Scientist: The target is UPF0102 protein SAMN02745221_01812, with this sequence: MKRELGRWGEKIASDYLMQKGYKILARNYYTRYGEIDIICQRDGILVLVEVKTRQNLHYGEPEEAVTTRKISHIRKAAAVYLNQTDVFYKEIRFDVISILLEEKRYEIKHIENAFY

The starting minibinder is: SEEEEELEKEKEKYERAKKSFEALVEKVKGMGPLAKSEPALLFFPYYDLFAEFFDFLAEALEEKDVEDAKDLVDILENTEKKLKALLAAIEAEQ

In silico complex, binder last:
Amino acid sequence: MKRELGRWGEKIASDYLMQKGYKILARNYYTRYGEIDIICQRDGILVLVEVKTRQNLHYGEPEEAVTTRKISHIRKAAAVYLNQTDVFYKEIRFDVISILLEEKRYEIKHIENAFY
Amino acid sequence: SEEEEELEKEKEKYERAKKSFEALVEKVKGMGPLAKSEPALLFFPYYDLFAEFFDFLAEALEEKDVEDAKDLVDILENTEKKLKALLAAIEAEQ
Repeated sequence: MKRELGRWGEKIASDYLMQKGYKILARNYYTRYGEIDIICQRDGILVLVEVKTRQNLHYGEPEEAVTTRKISHIRKAAAVYLNQTDVFYKEIRFDVISILLEEKRYEIKHIENAFY
Repeated sequence: SEEEEELEKEKEKYERAKKSFEALVEKVKGMGPLAKSEPALLFFPYYDLFAEFFDFLAEALEEKDVEDAKDLVDILENTEKKLKALLAAIEAEQ
């Protein structure tokens, strides 16, 4: 259930990003430091995206923050990606895409520069 | 010991790489109009991301984490190679 919901959320996030003109460079990029859910690029900006998918959230419940340790691991994983590819960028950005599934619909919230 | 010997080897690589990164960035900064060339505009953001990795490597060495130190050294040495290629591209703009 949880794993299937996460995969569904990542597909929705990927489709959303493509509709917004992002080029998807990698999905579920695994390293010894951790995973980057989506790596994409638009207008010379390299964007690393954390996808958070939640179901039936009660009103007023806070979205879980990305911890300092997680941020450090995401930055290290990005370095591995950049070392293994020929991608160059003018800027790097870290985003969160939050997907809330409510009964038979979902809402997407794209938070640009969600962490540094 | 074998572990201490490996750790000292990675520490030597850390010191060499750190001096190389510092020399590369100082050289590009000193290139006048070429410091604003297209390859230089790629150099600085790439350099900035990886420069903090020396802090990660110093931490790994202090904690005697040989495997993490080796991985971080590999990352930094590969990055150094790419920065040198960008420097060569900047020099070609002359």

Colleague: All structures and effects on binding here are computed, not measured.

Scientist: What does the first step, F50Y, F56Y, I75V and K82R, do?

Colleague: The modelled interaction gets much weaker, so the starting design remains the incumbent. In it, binder Phe50 rests on target Ala79 and Leu82, binder Phe56 on target Lys76, and binder Lys82 hydrogen-bonds to the target backbone at Leu82 and Thr85. The variant cannot be placed reliably, so its contacts offer no explanation.

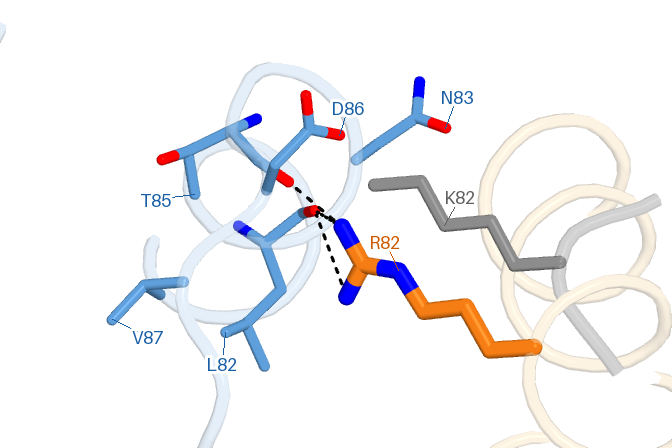
K82R, with the old side chain gray, the new one orange, and target residues including Leu82 and Thr85 blue. Each close-up shows one of several predicted models, with close polar atoms joined by dashes; a bond that most other predictions lack is treated as absent in the text.

Scientist: And D71Q alone?

Colleague: It is computed to be favorable and becomes the incumbent. Binder Asp71 forms a salt bridge with target Arg32, whereas Gln71 lies against target Tyr33. The longer, neutral side chain may suit that aromatic ring well enough to outweigh the lost charge pair.

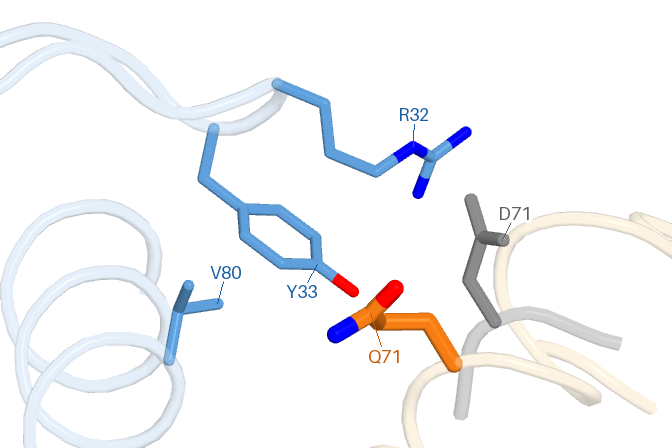
D71Q beside target Arg32, Tyr33 and Val80.

Scientist: What about L42R, F50P, E52D and I75V?

Colleague: The modelled interaction gets weaker, and they are dropped. Binder Arg42 reaches target Phe88, Asp52 keeps the salt bridge to target Arg75, and Val75 touches target Ala79 and Asn83. But Pro50 loses the phenylalanine's contacts with target Ala79 and Leu82, and binder Tyr46, Lys82 and Leu86 leave target Phe88. Proline may also distort the binder's second helix.

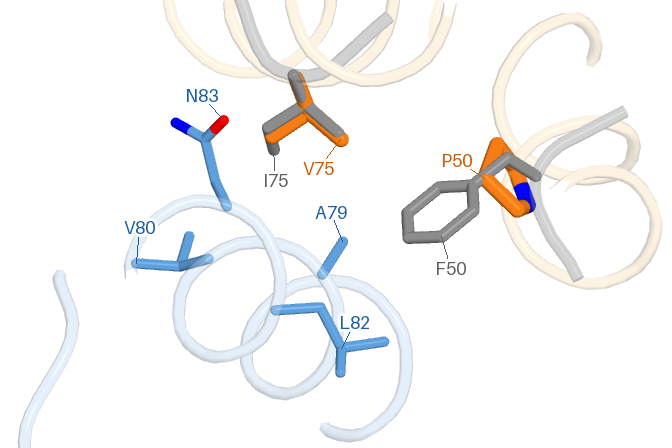
I75V and F50P near target Ala79, Leu82 and Asn83.

Scientist: How does F56Q fare?

Colleague: It is computed to be unfavorable, so Phe56 stays. That binder ring lies along target Lys76, while glutamine only grazes target Ser72 and Lys76. Lysine has a long hydrocarbon stem beneath its charge, which a broad nonpolar ring probably covers better than an amide does.

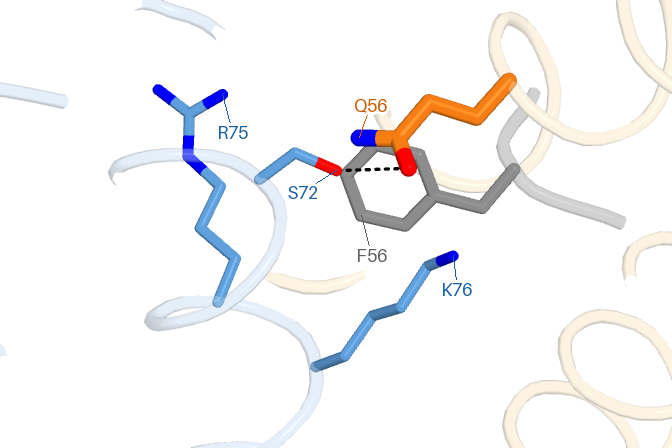
F56Q with target Ser72, Arg75 and Lys76.

Scientist: What comes of R16K, L42I, F53T and L72F?

Colleague: The modelled interaction gets stronger, and all four carry forward. Binder Ile42 gains contact with target Phe88. Thr53 gives up the old ring's packing on target Lys76 and Ala79, but binder Phe72 now spans target Tyr33 and Lys76, where leucine only brushed Tyr33. One ring may be taking over from another, though no mutation is isolated. Binder position 16 stays off the interface.

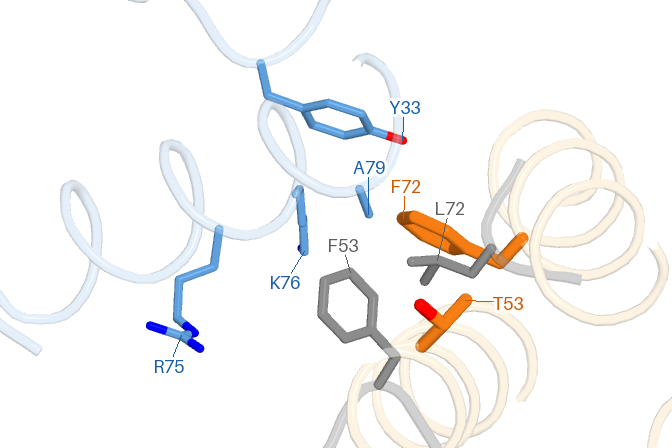
F53T and L72F among target Tyr33, Lys76 and Ala79.

Scientist: And P45L?

Colleague: This step is computed to be unfavorable and is not kept. Binder Pro45 sits against target Tyr89 and Lys90, with its backbone hydrogen-bonded to Tyr89. Leucine touches target Lys90 and Glu91 instead, and binder Tyr46 also stops packing against target Tyr89. Looser packing around that tyrosine may be the cost.

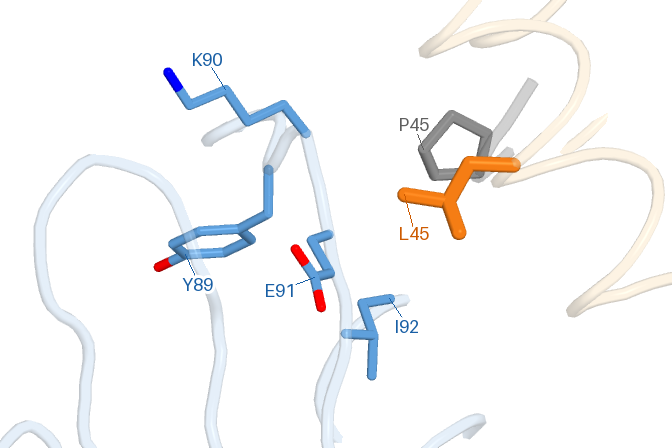
P45L beside target Tyr89, Lys90 and Glu91.

Scientist: What happens with Y46F, F72Y, I75K and N78F?

Colleague: The modelled interaction gets far weaker, and the incumbent stands. No dependable arrangement emerges, so I can only infer why. Binder Tyr46 and Asn78 lose the polar groups suited to their hydrogen bonds with the target's Val87 backbone and Asn83. Lys75 also puts a charge where isoleucine covers nonpolar target Ala79 and Val80.

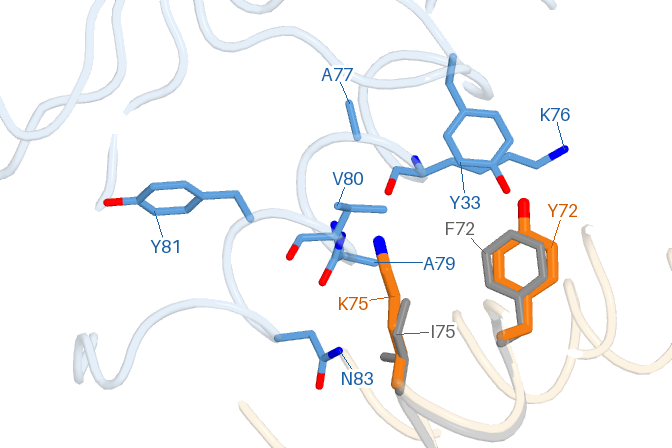
I75K and F72Y laid onto the earlier pose, near target Tyr33, Lys76, Ala79 and Val80.

Scientist: How about K16R, F56R, A58E and Q71D?

Colleague: They are computed to be strongly unfavorable and are discarded. The binder sits differently: its Arg56 meets target Tyr33 and the Arg32 backbone, whereas Phe56 covered target Arg75 and Lys76. Those positive charges may repel arginine. Binder Asp71 trades a hydrogen bond to target Tyr33 for a salt bridge to Arg32, while binder positions 16 and 58 make no lasting contact.

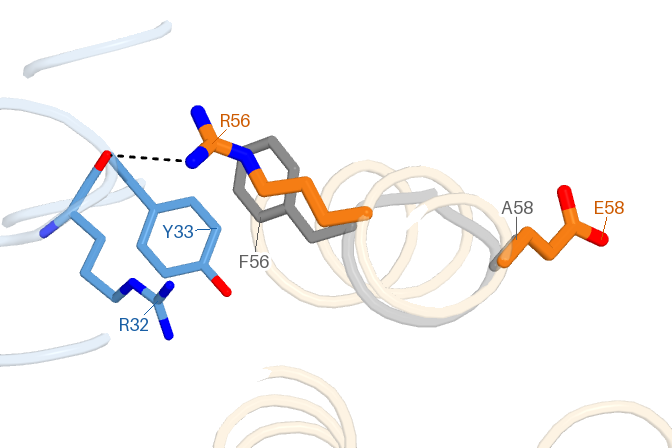
F56R and A58E near target Arg32 and Tyr33, with the old binder laid onto the new pose.

Scientist: And L41Q, P45Y, E52Y and F56T?

Colleague: The modelled interaction gets much weaker, so none is kept. Binder Gln41 lets go of target Lys90, and Tyr45 shifts from target Tyr89 and Lys90 to Glu91 and Ile92. Binder Tyr52 hydrogen-bonds to target Ser72 but forfeits the salt bridge to target Arg75, which the smaller Thr56 also fails to cover. The new contacts apparently cannot repay these losses.

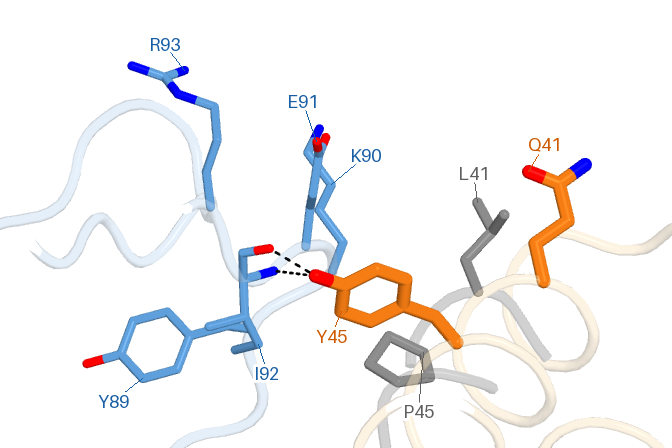
P45Y and L41Q with target Tyr89, Lys90, Glu91 and Ile92.

Scientist: What do E38W, Y46E, D68W and Q71M give?

Colleague: The set is computed to be very unfavorable and is dropped. Binder Trp68 and Met71 reach target Val80, but sacrifice the salt bridge to target Arg32 and hydrogen bonds to Tyr33. Binder Glu46 bonds to target Tyr89 while leaving Val87 and Phe88, and binder Trp38 finds no stable partner. Nonpolar bulk seems a poor substitute for those polar contacts.

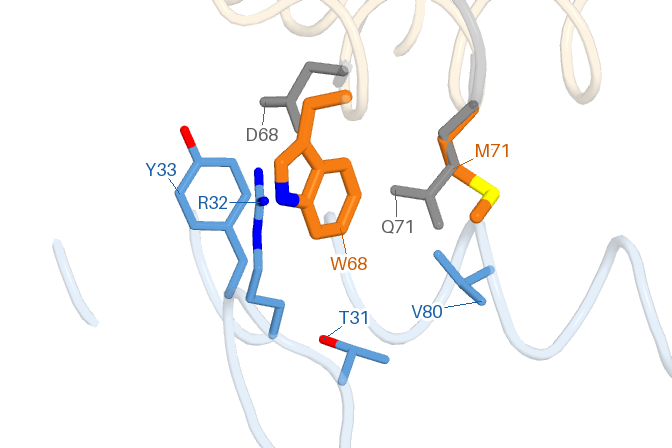
D68W and Q71M beside target Arg32, Tyr33 and Val80.

Scientist: What about N78L by itself?

Colleague: The modelled interaction gets weaker, so binder Asn78 stays. Its amide hydrogen-bonds to target Asn83, which leucine merely skims. As the two side chains are similar in size, the lost polar pairing is a likely cause, although binder Tyr46 also loses contacts with target Val87 and Tyr89.

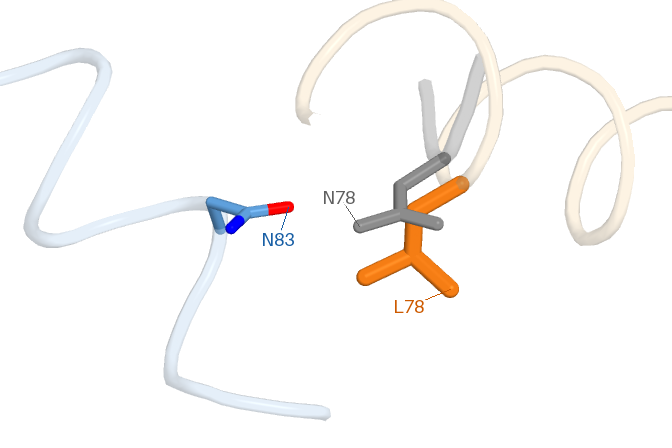
N78L next to target Asn83.

Scientist: And P45V, F56D, E67D and F72Y?

Colleague: They are computed to be highly unfavorable, leaving the incumbent in place. They alter binder residues facing target Tyr89 and Lys90, Arg75 and Lys76, and Arg32 and Tyr33. Losing the binder's Phe56 ring may contribute, as with F56Q, but the variant's placement is too uncertain to tell.

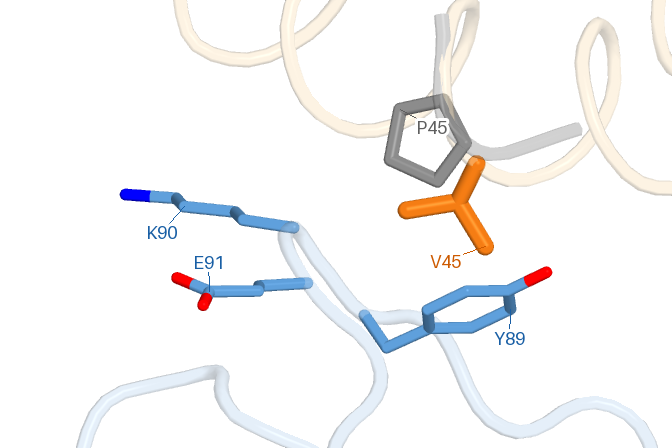
P45V laid onto the earlier pose, beside target Tyr89, Lys90 and Glu91.

Scientist: What does F72W do?

Colleague: The modelled interaction is about unchanged, and Phe72 is retained. Binder Trp72 still covers target Tyr33 and Lys76, adding a hydrogen bond to Tyr33 and contact with target Ala79. However, binder Ile75 loses target Ala79, and Lys82 loses its bond to the target's Thr85 backbone, so gains and losses may cancel.

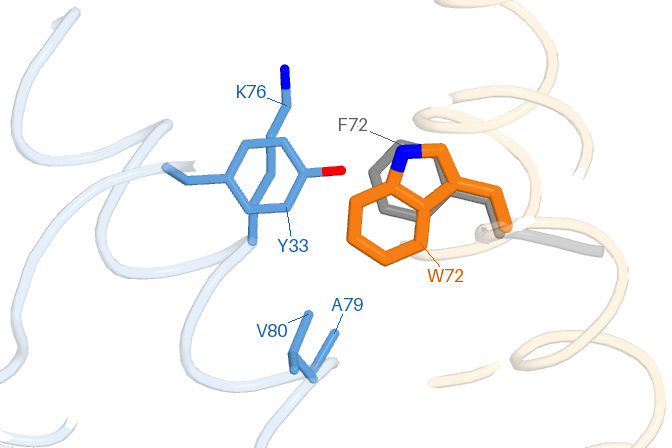
F72W among target Tyr33, Lys76 and Ala79.

Scientist: How do Y46R, F56N, D74S and K82E fare?

Colleague: The modelled interaction gets weaker, and they are set aside. Binder Arg46 and Ser74 hydrogen-bond to target Tyr89 and Asn83, respectively, but Arg46 leaves target Phe88, and Asn56 hardly reaches target Lys76. Binder Glu82 loses the bonds to the target backbone at Leu82 and Thr85, plausibly because a carboxylate cannot donate hydrogen bonds to carbonyls as lysine can.

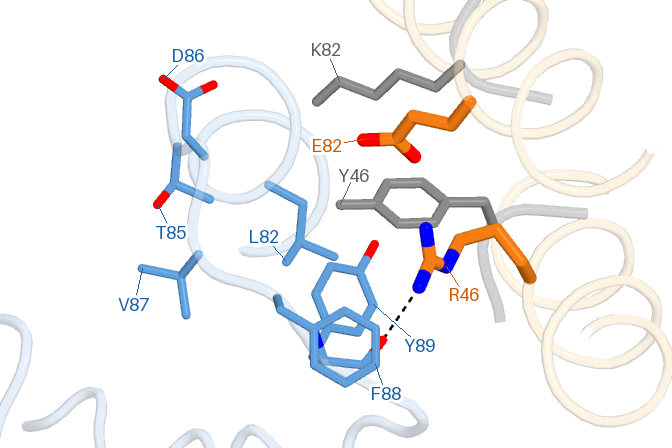
Y46R and K82E near target Leu82, Thr85, Phe88 and Tyr89.

Scientist: What about L24I, F44L, P45L and D68S?

Colleague: This combination is computed to be favorable and becomes the incumbent. Binder Leu45 keeps proline's packing on target Tyr89 and Lys90 and extends to Glu91 and Ile92. Binder Ser68 replaces the salt bridge to target Arg32 with a hydrogen bond and still bonds to target Tyr33. Binder positions 24 and 44 have no persistent target contact before or after. Since P45L alone is computed to be unfavorable, its companions may help leucine settle, or may supply the gain themselves.

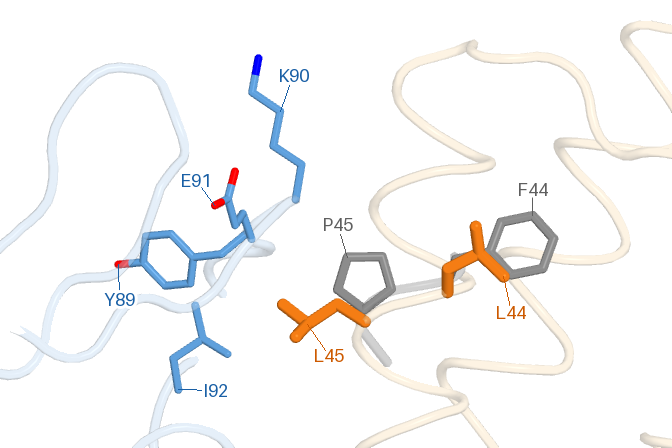
P45L and F44L with target Tyr89, Lys90, Glu91 and Ile92.

Scientist: And Y46W, S68W, I75T and L86I?

Colleague: The modelled interaction gets far weaker, so the incumbent holds. Binder Trp46 and Ile86 still touch target Phe88, but Trp68 loses serine's hydrogen bonds and Thr75 loses target Val80. Binder Gln71 and Phe72 also come away from target Tyr33, suggesting that tryptophan at 68 crowds this region.

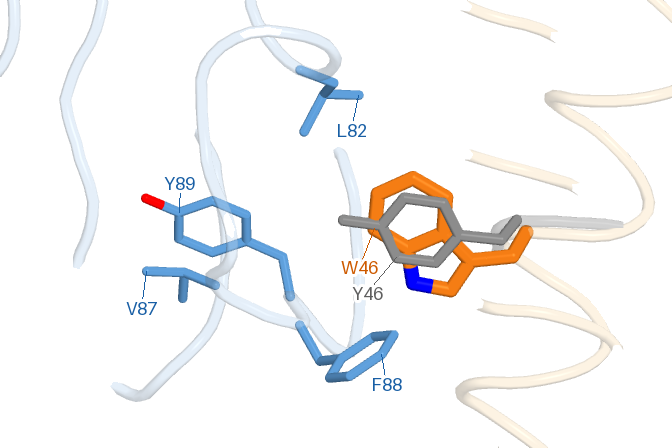
Y46W beside target Leu82, Phe88 and Tyr89.

Scientist: What follows from I42L, T53V, D74S and I75E?

Colleague: They are computed to be strongly unfavorable and are not adopted. The binder shifts, with Leu42 on target Ile92, Val53 and Glu75 on target Tyr33, and Ser74 lacking aspartate's bond to target Asn83. The cost of burying a charge against target Ala79 and Val80, where Ile75 sat, could drive the move.

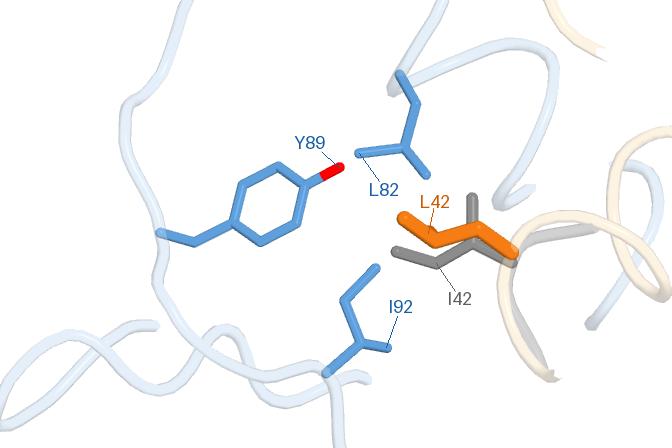
I42L near target Leu82, Tyr89 and Ile92, with the old binder laid onto the new pose.

Scientist: And E2K, L41K, T53R and F72M?

Colleague: The modelled interaction gets weaker, and the incumbent remains. Binder Met72 preserves contact with target Tyr33 and Lys76, Arg53 leans on target Ala79, and binder position 2 stays out of the interface. Binder Lys41 loses leucine's contact with target Lys90, perhaps through charge repulsion, and binder Tyr46 leaves target Phe88.

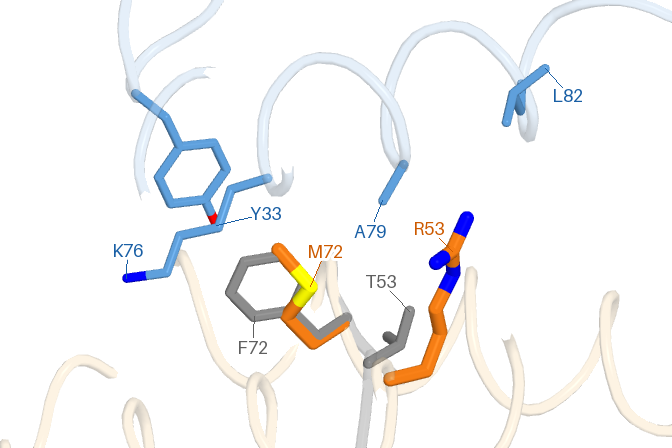
F72M and T53R among target Tyr33, Lys76 and Ala79.

Scientist: Which design is best overall?

Colleague: The one carrying R16K, L24I, L42I, F44L, P45L, F53T, D68S, D71Q and L72F. Its interface is confidently predicted, and its modelled interaction is far stronger than the starting design's: SEEEEELEKEKEKYEKAKKSFEAIVEKVKGMGPLAKSEPALIFLLYYDLFAETFDFLAEALEEKDVESAKQFVDILENTEKKLKALLAAIEAEQ

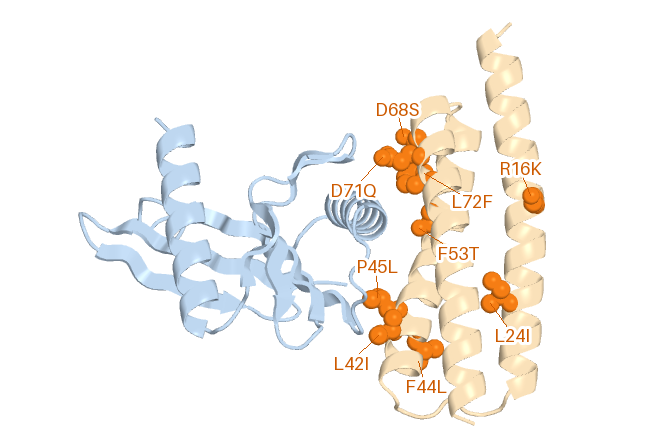
The final complex, with the target pale blue, the binder pale orange, and side chains that differ from the start as orange spheres.

Scientist: So what does this target want from a binder?

Colleague: The predictions favor nonpolar packing bordered by polar partners. On the binder's second helix, Leu41, Ile42, Leu45 and Tyr46 cover the target stretch from Phe88 to Ile92, though leucine at 45 depends on context. Binder Leu49 meets target Ala79 and Leu82, while aromatic Phe56 covers target Arg75 and Lys76, whose charges pair with binder Glu52 and Glu59.

On the third helix, they favor a ring at 72, phenylalanine or tryptophan, against target Tyr33 and Lys76, and nonpolar Ile75 over target Ala79 and Val80. Hydrogen bonds run from binder Ser68 and Gln71 to target Tyr33, from binder Asp74 and Asn78 to target Asn83, and from binder Lys82 to the target backbone.

Single mutations argue against trading the binder's Phe56 for a polar side chain or its Asn78 for a nonpolar one. With less certainty, because the mutations come in groups, the predictions also disfavor charge at binder position 75, tryptophan at 68, proline at 50, polar residues at 41, and replacing Tyr46 or Lys82.